Mutating a minibinder against a Bacteroidota ankyrin repeat protein

The target is an ankyrin repeat domain-containing protein from Bacteroidota, possibly one domain of a longer chain. The site is a mostly helical surface with both hydrophobic and charged side chains.

Target sequence: MMNKKPIKIKHLWEYDVKLLMALGEAIDGNKKIFAWLLNNGYPELAAFAAAVCADAEALKWLLKNGYPHLAVLSDAIDDEDAAIAWLKKHKMKFYLIFADACSVKGEAAMKWLEENNYKVFIILAMKIQEVLRMQAFNHYDYHKMKFK

Starting binder, a 93-residue minibinder: MTRKEKIGLLLIVFVFAHGGDDLSDEELLESVMSDESTSEILEGMSKEEIREILEEYREKLANLRERLKGMSEEQKADYLEAILDALDEEDDD

Folding the sequences together gives this model.
């Protein structure tokens, strides 16, 4: 009875800009906005923010709860070859460009986003670039501290 | 896609083929090298050269095994098809 329509993937560009700005705040570490997304009907945006910030449980949640495209996007942002292959097969050109824009060498992808008026995604990509820089720094420190 | 990247994707394919089981590096390497379908991509490579690529991919393969724990059988199959398509398209020119 509840299955008359197939469940459709809701892509990141289909969210209201205010929700995408909230996603950016959650990526920046704003715990109040993260909790708001989680508790107010946008758990997938909260989980994506956590997955980008290296939360393996959030990534598993995305896979199990009907958001494989967001889990794969998070992996593609980390330059995982299988995730990039997945996005190509599913013809998700925007996510390939966005993942490239999250790289420090992603100037062409950033220009593409600017030329196509995806300003909020430029902001998101810049915030994710900062997360990736901090992860590289913390990974080095974690090797020295975590094993003891 | 480089030849090293193709071999990395082959390693990923064989992790999928074994259902995410924790194969030893030697078991995975032998599985990849003994399969007739890999002969073109591996042409001219020694076992030691492929082992070096496996060493470089070890962290990625470990992460992949964790991802497999979160995937349904349908998601695994869809992911595998994407990887195989990527391997085939790079050989086309």
């Amino acid at each position: 009875m509840m299955n008359k329509k197939p469940i459709k993937i809701k892509h990141l560009w289909e969210y209201d800009v205010k929700l995408l700005m909230a996603l950016g705040e959650a990526i920046d570490g704003n715990k109040k906005i993260f909790a708001w997304l989680l508790n107010n009907g946008y758990p997938e945006l909260a989980a994506f923010a956590a997955a980008v910030c290296a939360d393996a449980e959030a990534l598993k949640w995305l896979l199990k709860n009907g958001y494989p495209h967001l889990a794969v996007l998070s992996d593609a942002i980390d330059d995982e070859d299988a995730a990039i292959a997945w996005l190509k097969k599913h013809k998700m050109k925007f996510y390939l460009i966005f993942a490239d824009a999250c790289s420090v060498k992603g100037e062409a992808a950033m220009k593409w986003l600017e030329e196509n008026n995806y300003k909020v995604f430029i902001i998101l990509a810049m915030k994710i670039q900062e997360v990736l820089r901090m992860q590289a720094f913390n990974h080095y420190d974690y090797h020295k501290m975590k094993f003891k | 896609m480089t030849r090293k990247e193709k071999i990395g994707l082959l390693l990923i394919v064989f992790v999928f083929a074994h259902g995410g089981d924790d194969l030893s590096d030697e078991e995975l390497l032998e599985s990849v090298m003994s399969d007739e379908s890999t002969s073109e991509i591996l042409e001219g490579m020694s076992k030691e050269e492929i082992r070096e690529i496996l060493e470089e991919y070890r962290e990625k393969l470990a992460n992949l095994r964790e991802r497999l724990k979160g995937m349904s059988e349908e998601q695994k199959a869809d992911y595998l098809e994407a990887i195989l398509d990527a391997l085939d398209e790079e050989d086309d020119d």

Nothing here is measured: all structures and effects on binding are a model's predictions. The starting design has no reliable placement on the target. Each variant is made from the running best, and mutation positions always refer to the binder.

1. Y to W at position 79 enlarges an aromatic side chain in helix 5, where the tyrosine has no assignable contacts. Probably, the mutation leaves the binder holding the target less tightly. The variant has no dependable pose either, so contacts cannot explain the loss.

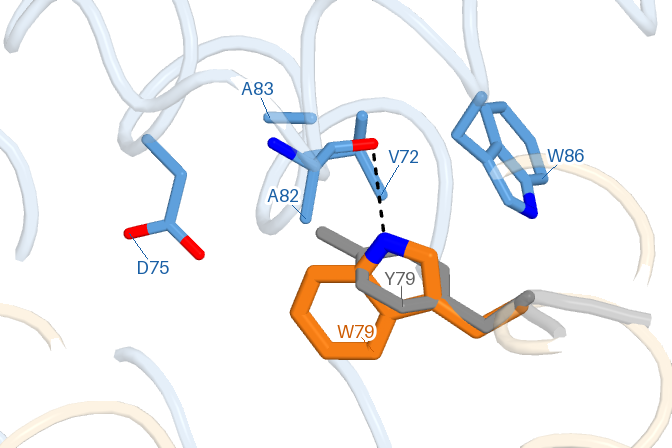
Y to W at position 79, with the old side chain gray, the new one orange, and target V72, D75, A82, A83 and W86 blue. Only one of the repeated predictions is pictured each time, with dashes for its possible hydrogen bonds; some don't hold up in repeat predictions, and the text doesn't count them.

2. R to S at position 67 replaces a long, positive side chain in helix 4, with no known partner, by a short polar one. The mutation is predicted to render the binder less potent at binding the target. Placement stays uncertain, as does the cause.

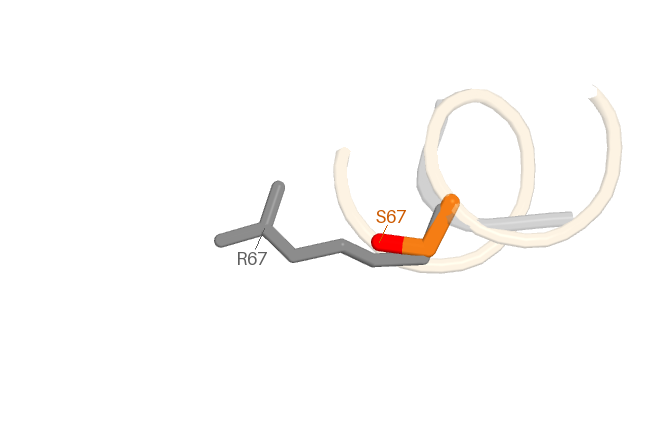
R to S at position 67, with the old binder overlaid on the new pose and no target residue near enough to draw.

3. I to W at position 83 puts a bulky ring into helix 5, where no contacts can be assigned to the isoleucine. In the model, this makes binding weaker. No trustworthy interface emerges to show why.

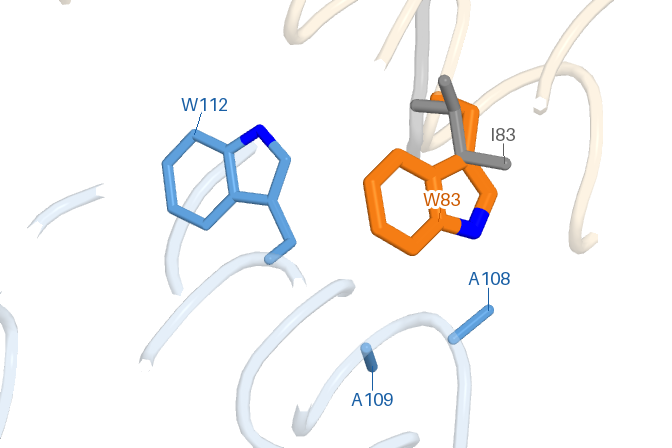
I to W at position 83, with the old binder overlaid on the new pose beside target A108, A109 and W112.

4. K to Y at position 69, in helix 4, comes with A to S at position 82, in helix 5. Neither old residue has an established partner. The pair probably leaves the binder attached less tightly. The variant remains unplaced, and the two effects cannot be separated.

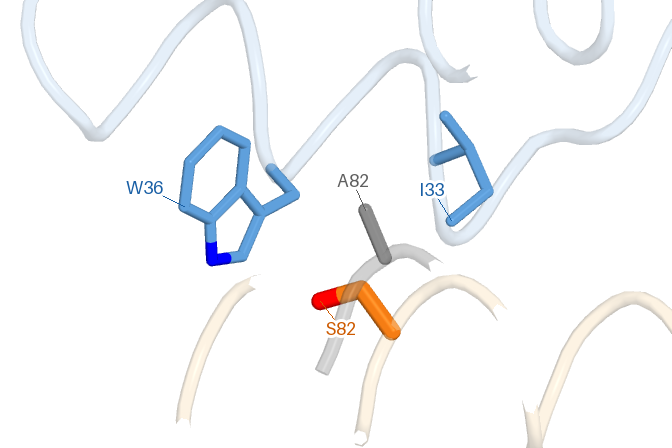
A to S at position 82, with the old binder overlaid on the new pose beside target I33 and W36.

5. A to M at position 82 gives the same unplaced alanine a long, flexible hydrophobic replacement. This is expected to render the binder less potent at binding. There is still no settled pose from which to read a reason.

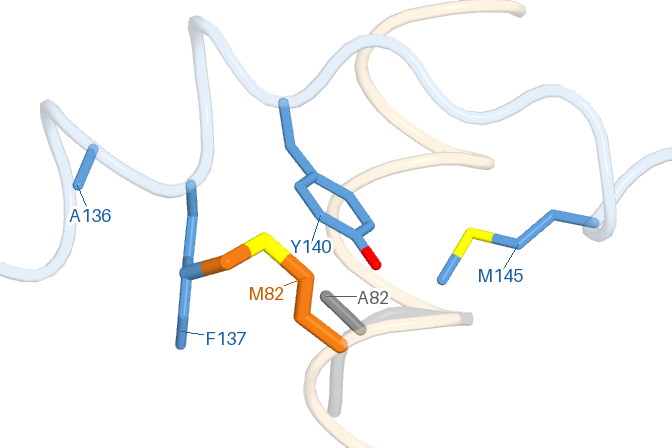
A to M at position 82, with the old binder overlaid on the new pose beside target A136, F137, Y140 and M145.

6. Y to N at position 57 trades a helix 4 ring, whose contacts are unknown, for a small amide. The mutation makes predicted binding weaker. The pose stays unresolved. Asparagine's low helix propensity is one possible cause.

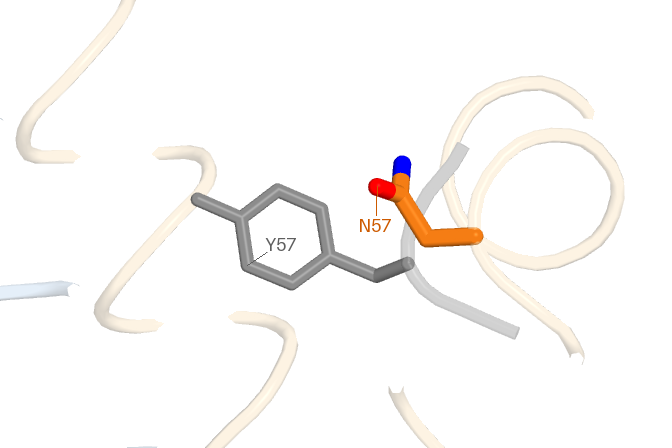
Y to N at position 57, with the old binder overlaid on the new pose and no target residue within drawing range.

7. A to L at position 82 puts a branched hydrophobic group in place of the alanine, which has no defined partner. Probably, this leaves the binder gripping the target less tightly. No reliable contacts appear, but the losses with both leucine and methionine suggest that bulk is unwelcome here. The starting design is still the running best.

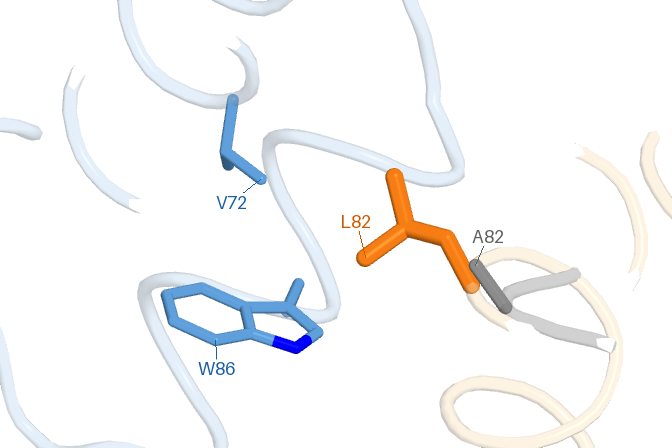
A to L at position 82, with the old binder overlaid on the new pose beside target V72 and W86.

8. V to A at position 13 trims a helix 1 side chain with no assignable contacts. The mutation is predicted to render the binder more potent at binding the target, and the variant becomes the running best. A pose can now be read, with helices 1, 4 and 5 meeting the target, yet binder A13 makes no consistent contact. The benefit is presumably indirect: alanine suits a helix better than valine and may let the binder's helices settle together differently.

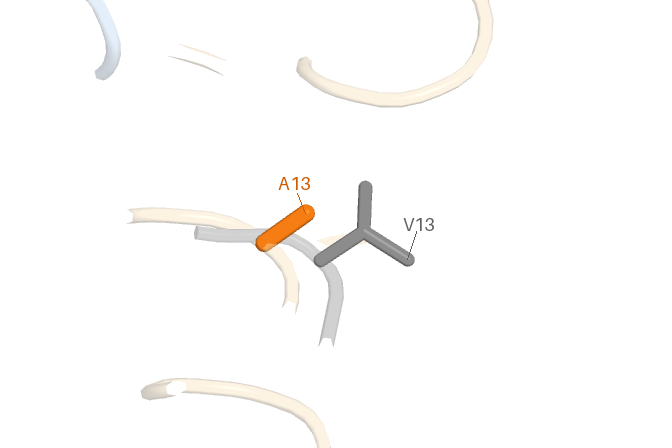
V to A at position 13, with no target residue close enough to show.

9. K to E at position 60 reverses a charge in helix 4, where the lysine only grazes target D79 and E80. In the model, this makes binding much weaker. The variant loses its defined pose. A likely reason is repulsion between the new carboxylate and the acidic target residues, which needs no tight packing to be felt.

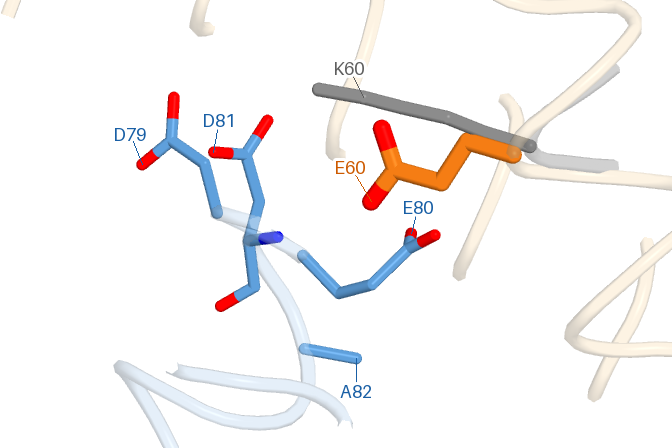
K to E at position 60, with the variant overlaid on the earlier pose near target D79, E80, D81 and A82.

10. K to D at position 60 substitutes a shorter acid for the same lysine at the fringe of target D79 and E80. It probably leaves the binder bound far less tightly. Again no reliable placement remains. Two acids of different lengths fare alike, which points to charge more than reach.

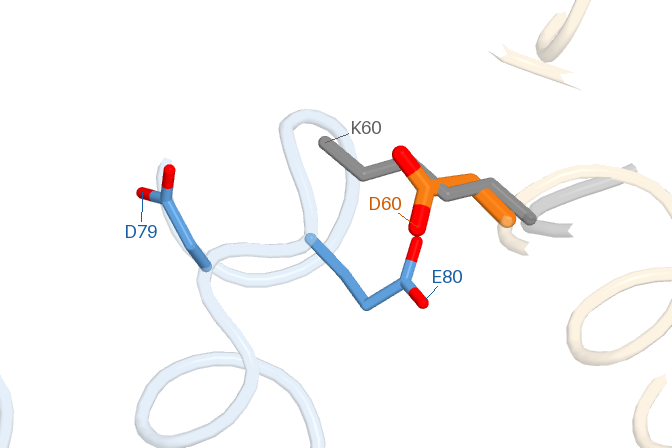
K to D at position 60, with the variant overlaid on the earlier pose near target D79 and E80.

11. R to Y at position 67 replaces an arginine that lies against target L59 and forms a salt bridge with target D75. The mutation is computed to render the binder less potent at binding. The variant cannot be placed with confidence. A neutral tyrosine cannot keep the salt bridge, but without a pose it is unclear whether that explains the loss.

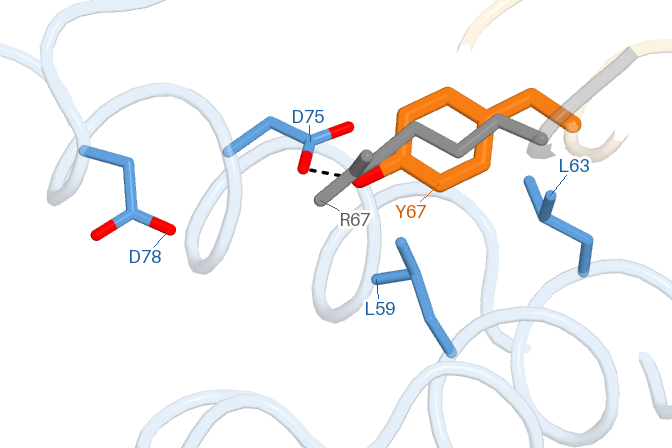
R to Y at position 67, with target L59, L63, D75 and D78.

12. L to I at position 9 reshapes a helix 1 side chain that rests against target D81. This makes predicted binding weaker, and the pose becomes uncertain. The two residues are isomers, so shape is the likely issue: isoleucine branches nearer the backbone and is less comfortable in a helix.

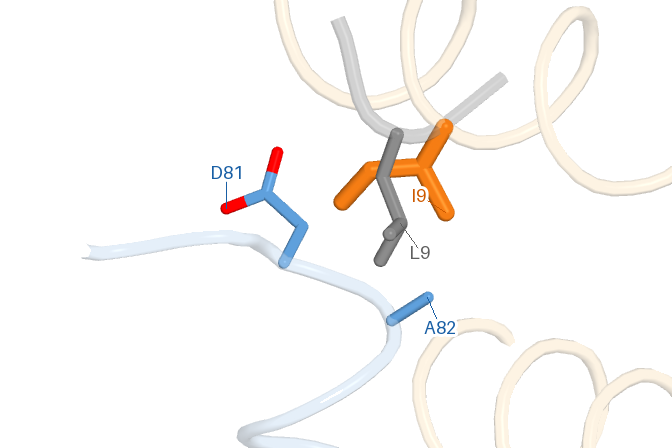
L to I at position 9, with target D81 and A82.

13. Q to F at position 75 replaces a helix 5 glutamine that hydrogen-bonds to the backbone of target L63. Probably, the mutation leaves the binder holding the target more tightly, and it joins A13 in the running best. The ring nestles against target L63, P68 and W86, and covering this hydrophobic patch seems worth more than the lost hydrogen bond. Elsewhere, binder L9 gains contact with target A82, and binder Y79 gains a hydrogen bond to the backbone of target A83. Binder A82 exchanges contact with target A85 for target W86, while binder E66 no longer touches target K60.

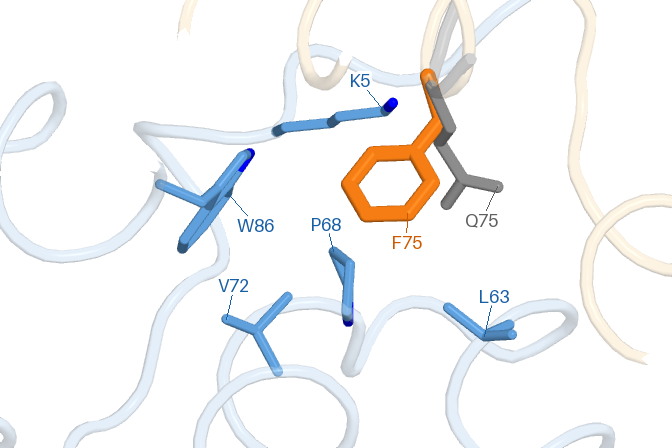
Q to F at position 75, with target K5, L63, P68, V72 and W86.

14. D to Y at position 78 replaces a helix 5 aspartate that hydrogen-bonds to target W86 and H90. The mutation is expected to render the binder far less potent at binding. No dependable pose survives. A compact carboxylate can accept hydrogen bonds from the NH groups of both target rings, an arrangement the much longer tyrosine is unlikely to reproduce.

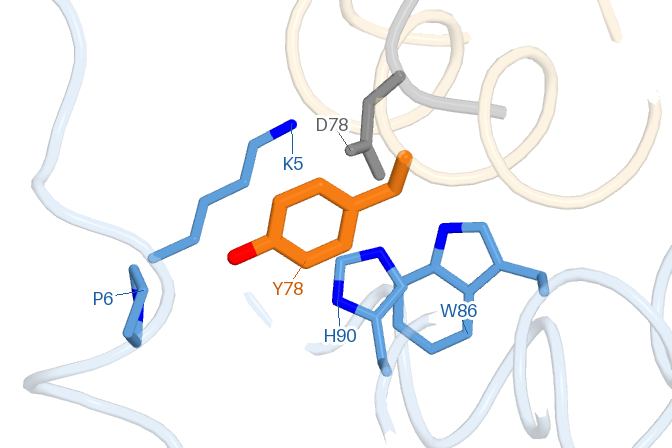
D to Y at position 78, with the variant overlaid on the earlier pose near target K5, P6, W86 and H90.

15. K to H at position 60 comes with R to I at position 67. In the running best, the lysine lies against target E80, and the arginine touches target L59 and pairs with target D75. Together the mutations make modelled binding much weaker, and the placement is lost. Removing two positive charges beside acidic target residues may contribute, as may putting a beta-branched residue in helix 4. Neither mutation can be blamed separately.

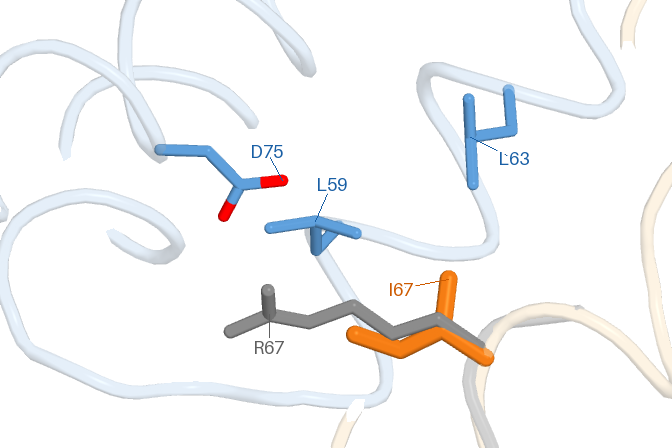
R to I at position 67, with the variant overlaid on the earlier pose near target L59, L63 and D75.

16. A to P at position 82 changes an alanine that now sits against target W86 and K89. It probably leaves the binder attached far less tightly. The variant has no settled pose. Proline lacks the backbone NH needed for helical hydrogen bonding, so it plausibly distorts helix 5 where that helix crosses the target.

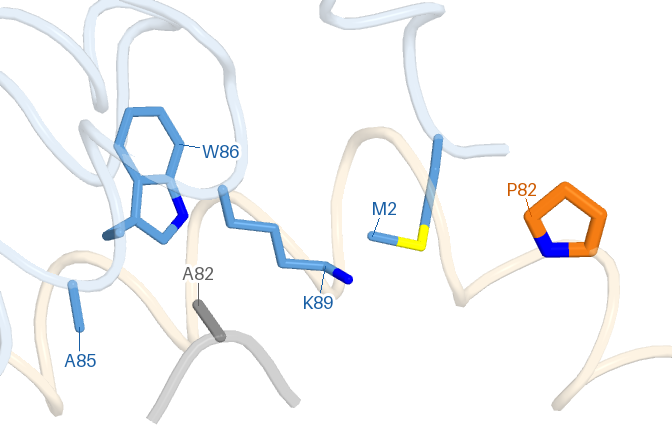
A to P at position 82, with the variant overlaid on the earlier pose near target M2, A85, W86 and K89.

17. A to K at position 17 comes with R to Y at position 67. The alanine, in helix 1, has no lasting target contact, while the arginine touches target L59 and makes its salt bridge with target D75. The pair is predicted to render the binder far more potent at binding, and both mutations enter the running best. Binder Y67 lies against target L59, L63, D75 and F147 and hydrogen-bonds to that D75, while binder K17 finds no regular partner. Binder K60 moves from target E80 to target F147, which binder L64 now meets too. Tyrosine appears to suit this mixed surface, offering a ring to the hydrophobic residues and a hydroxyl to the acid. Still, it cannot take the credit alone, because the same mutation lowers predicted binding in variant 11, which lacks both K17 and F75. Either or both may be needed for it to help.

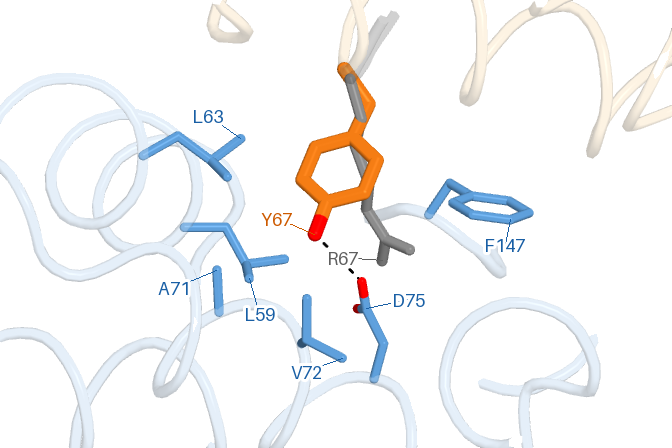
R to Y at position 67, with target L59, L63, A71, V72, D75 and F147.

18. E to I at position 74 replaces a helix 5 glutamate that leans on target M2. In the model, this makes binding much weaker, and the variant has no reliable pose. The contact with methionine does not account for so large a loss. Glutamate may stabilize the start of the helix or be attracted to nearby target K5, and isoleucine would serve neither role well.

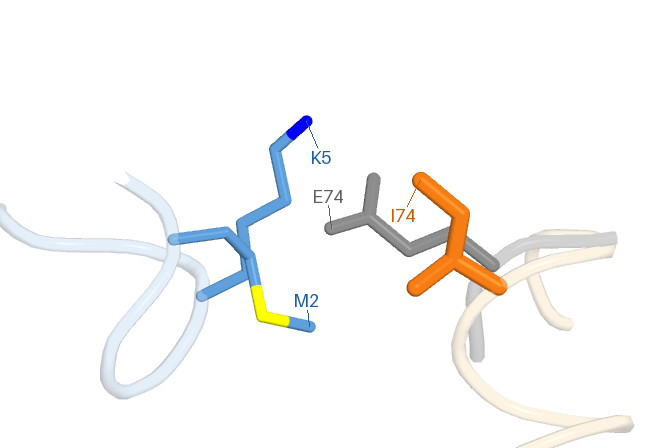
E to I at position 74, with the variant overlaid on the earlier pose near target M2 and K5.

The best design overall carries V to A at position 13, A to K at position 17, R to Y at position 67 and Q to F at position 75. Its predicted binding is far stronger than that of the start, and its interface is modelled with confidence.

Final sequence: MTRKEKIGLLLIAFVFKHGGDDLSDEELLESVMSDESTSEILEGMSKEEIREILEEYREKLANLREYLKGMSEEFKADYLEAILDALDEEDDD

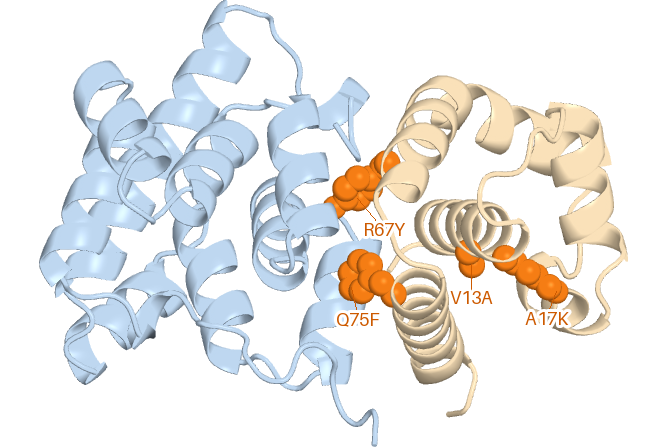
The whole final complex, with the target pale blue, the binder pale orange, and side chains that differ from the start as orange spheres.

The predictions favor a binder that covers the target's hydrophobic patch with aromatic rings from helices 4 and 5. Binder F75 meets target L63, P68 and W86, while binder Y67 spans target L59, L63 and F147 and hydrogen-bonds to target D75. Between them, binder M71 reaches target L63 from the loop. Binder Y79 adds a ring against target A82, A83 and W86, with a hydrogen bond to the A83 backbone. Binder L9 and I83 also meet target A82, and binder K60, N63 and L64 gather around target F147.

Around this core, the predictions favor keeping the acids of helix 5: D78 for hydrogen bonds to target W86 and H90, and E74 beside target M2. Binder E81 and D85 form salt bridges with target K89, though no variant tests them. Alanine is the best of the residues tried at binder position 82, facing target W86 and K89. Binder A13 helps without a steady contact, and Y67 is favored only in the design that also has K17 and F75, so these are best kept together.

The predictions argue against an acid at binder position 60, bulk or proline at 82, tyrosine at 78, and isoleucine at 9 or 74. A hydrophobic side chain seems to help where it meets a matching patch, preserves the helix and leaves nearby polar groups with partners.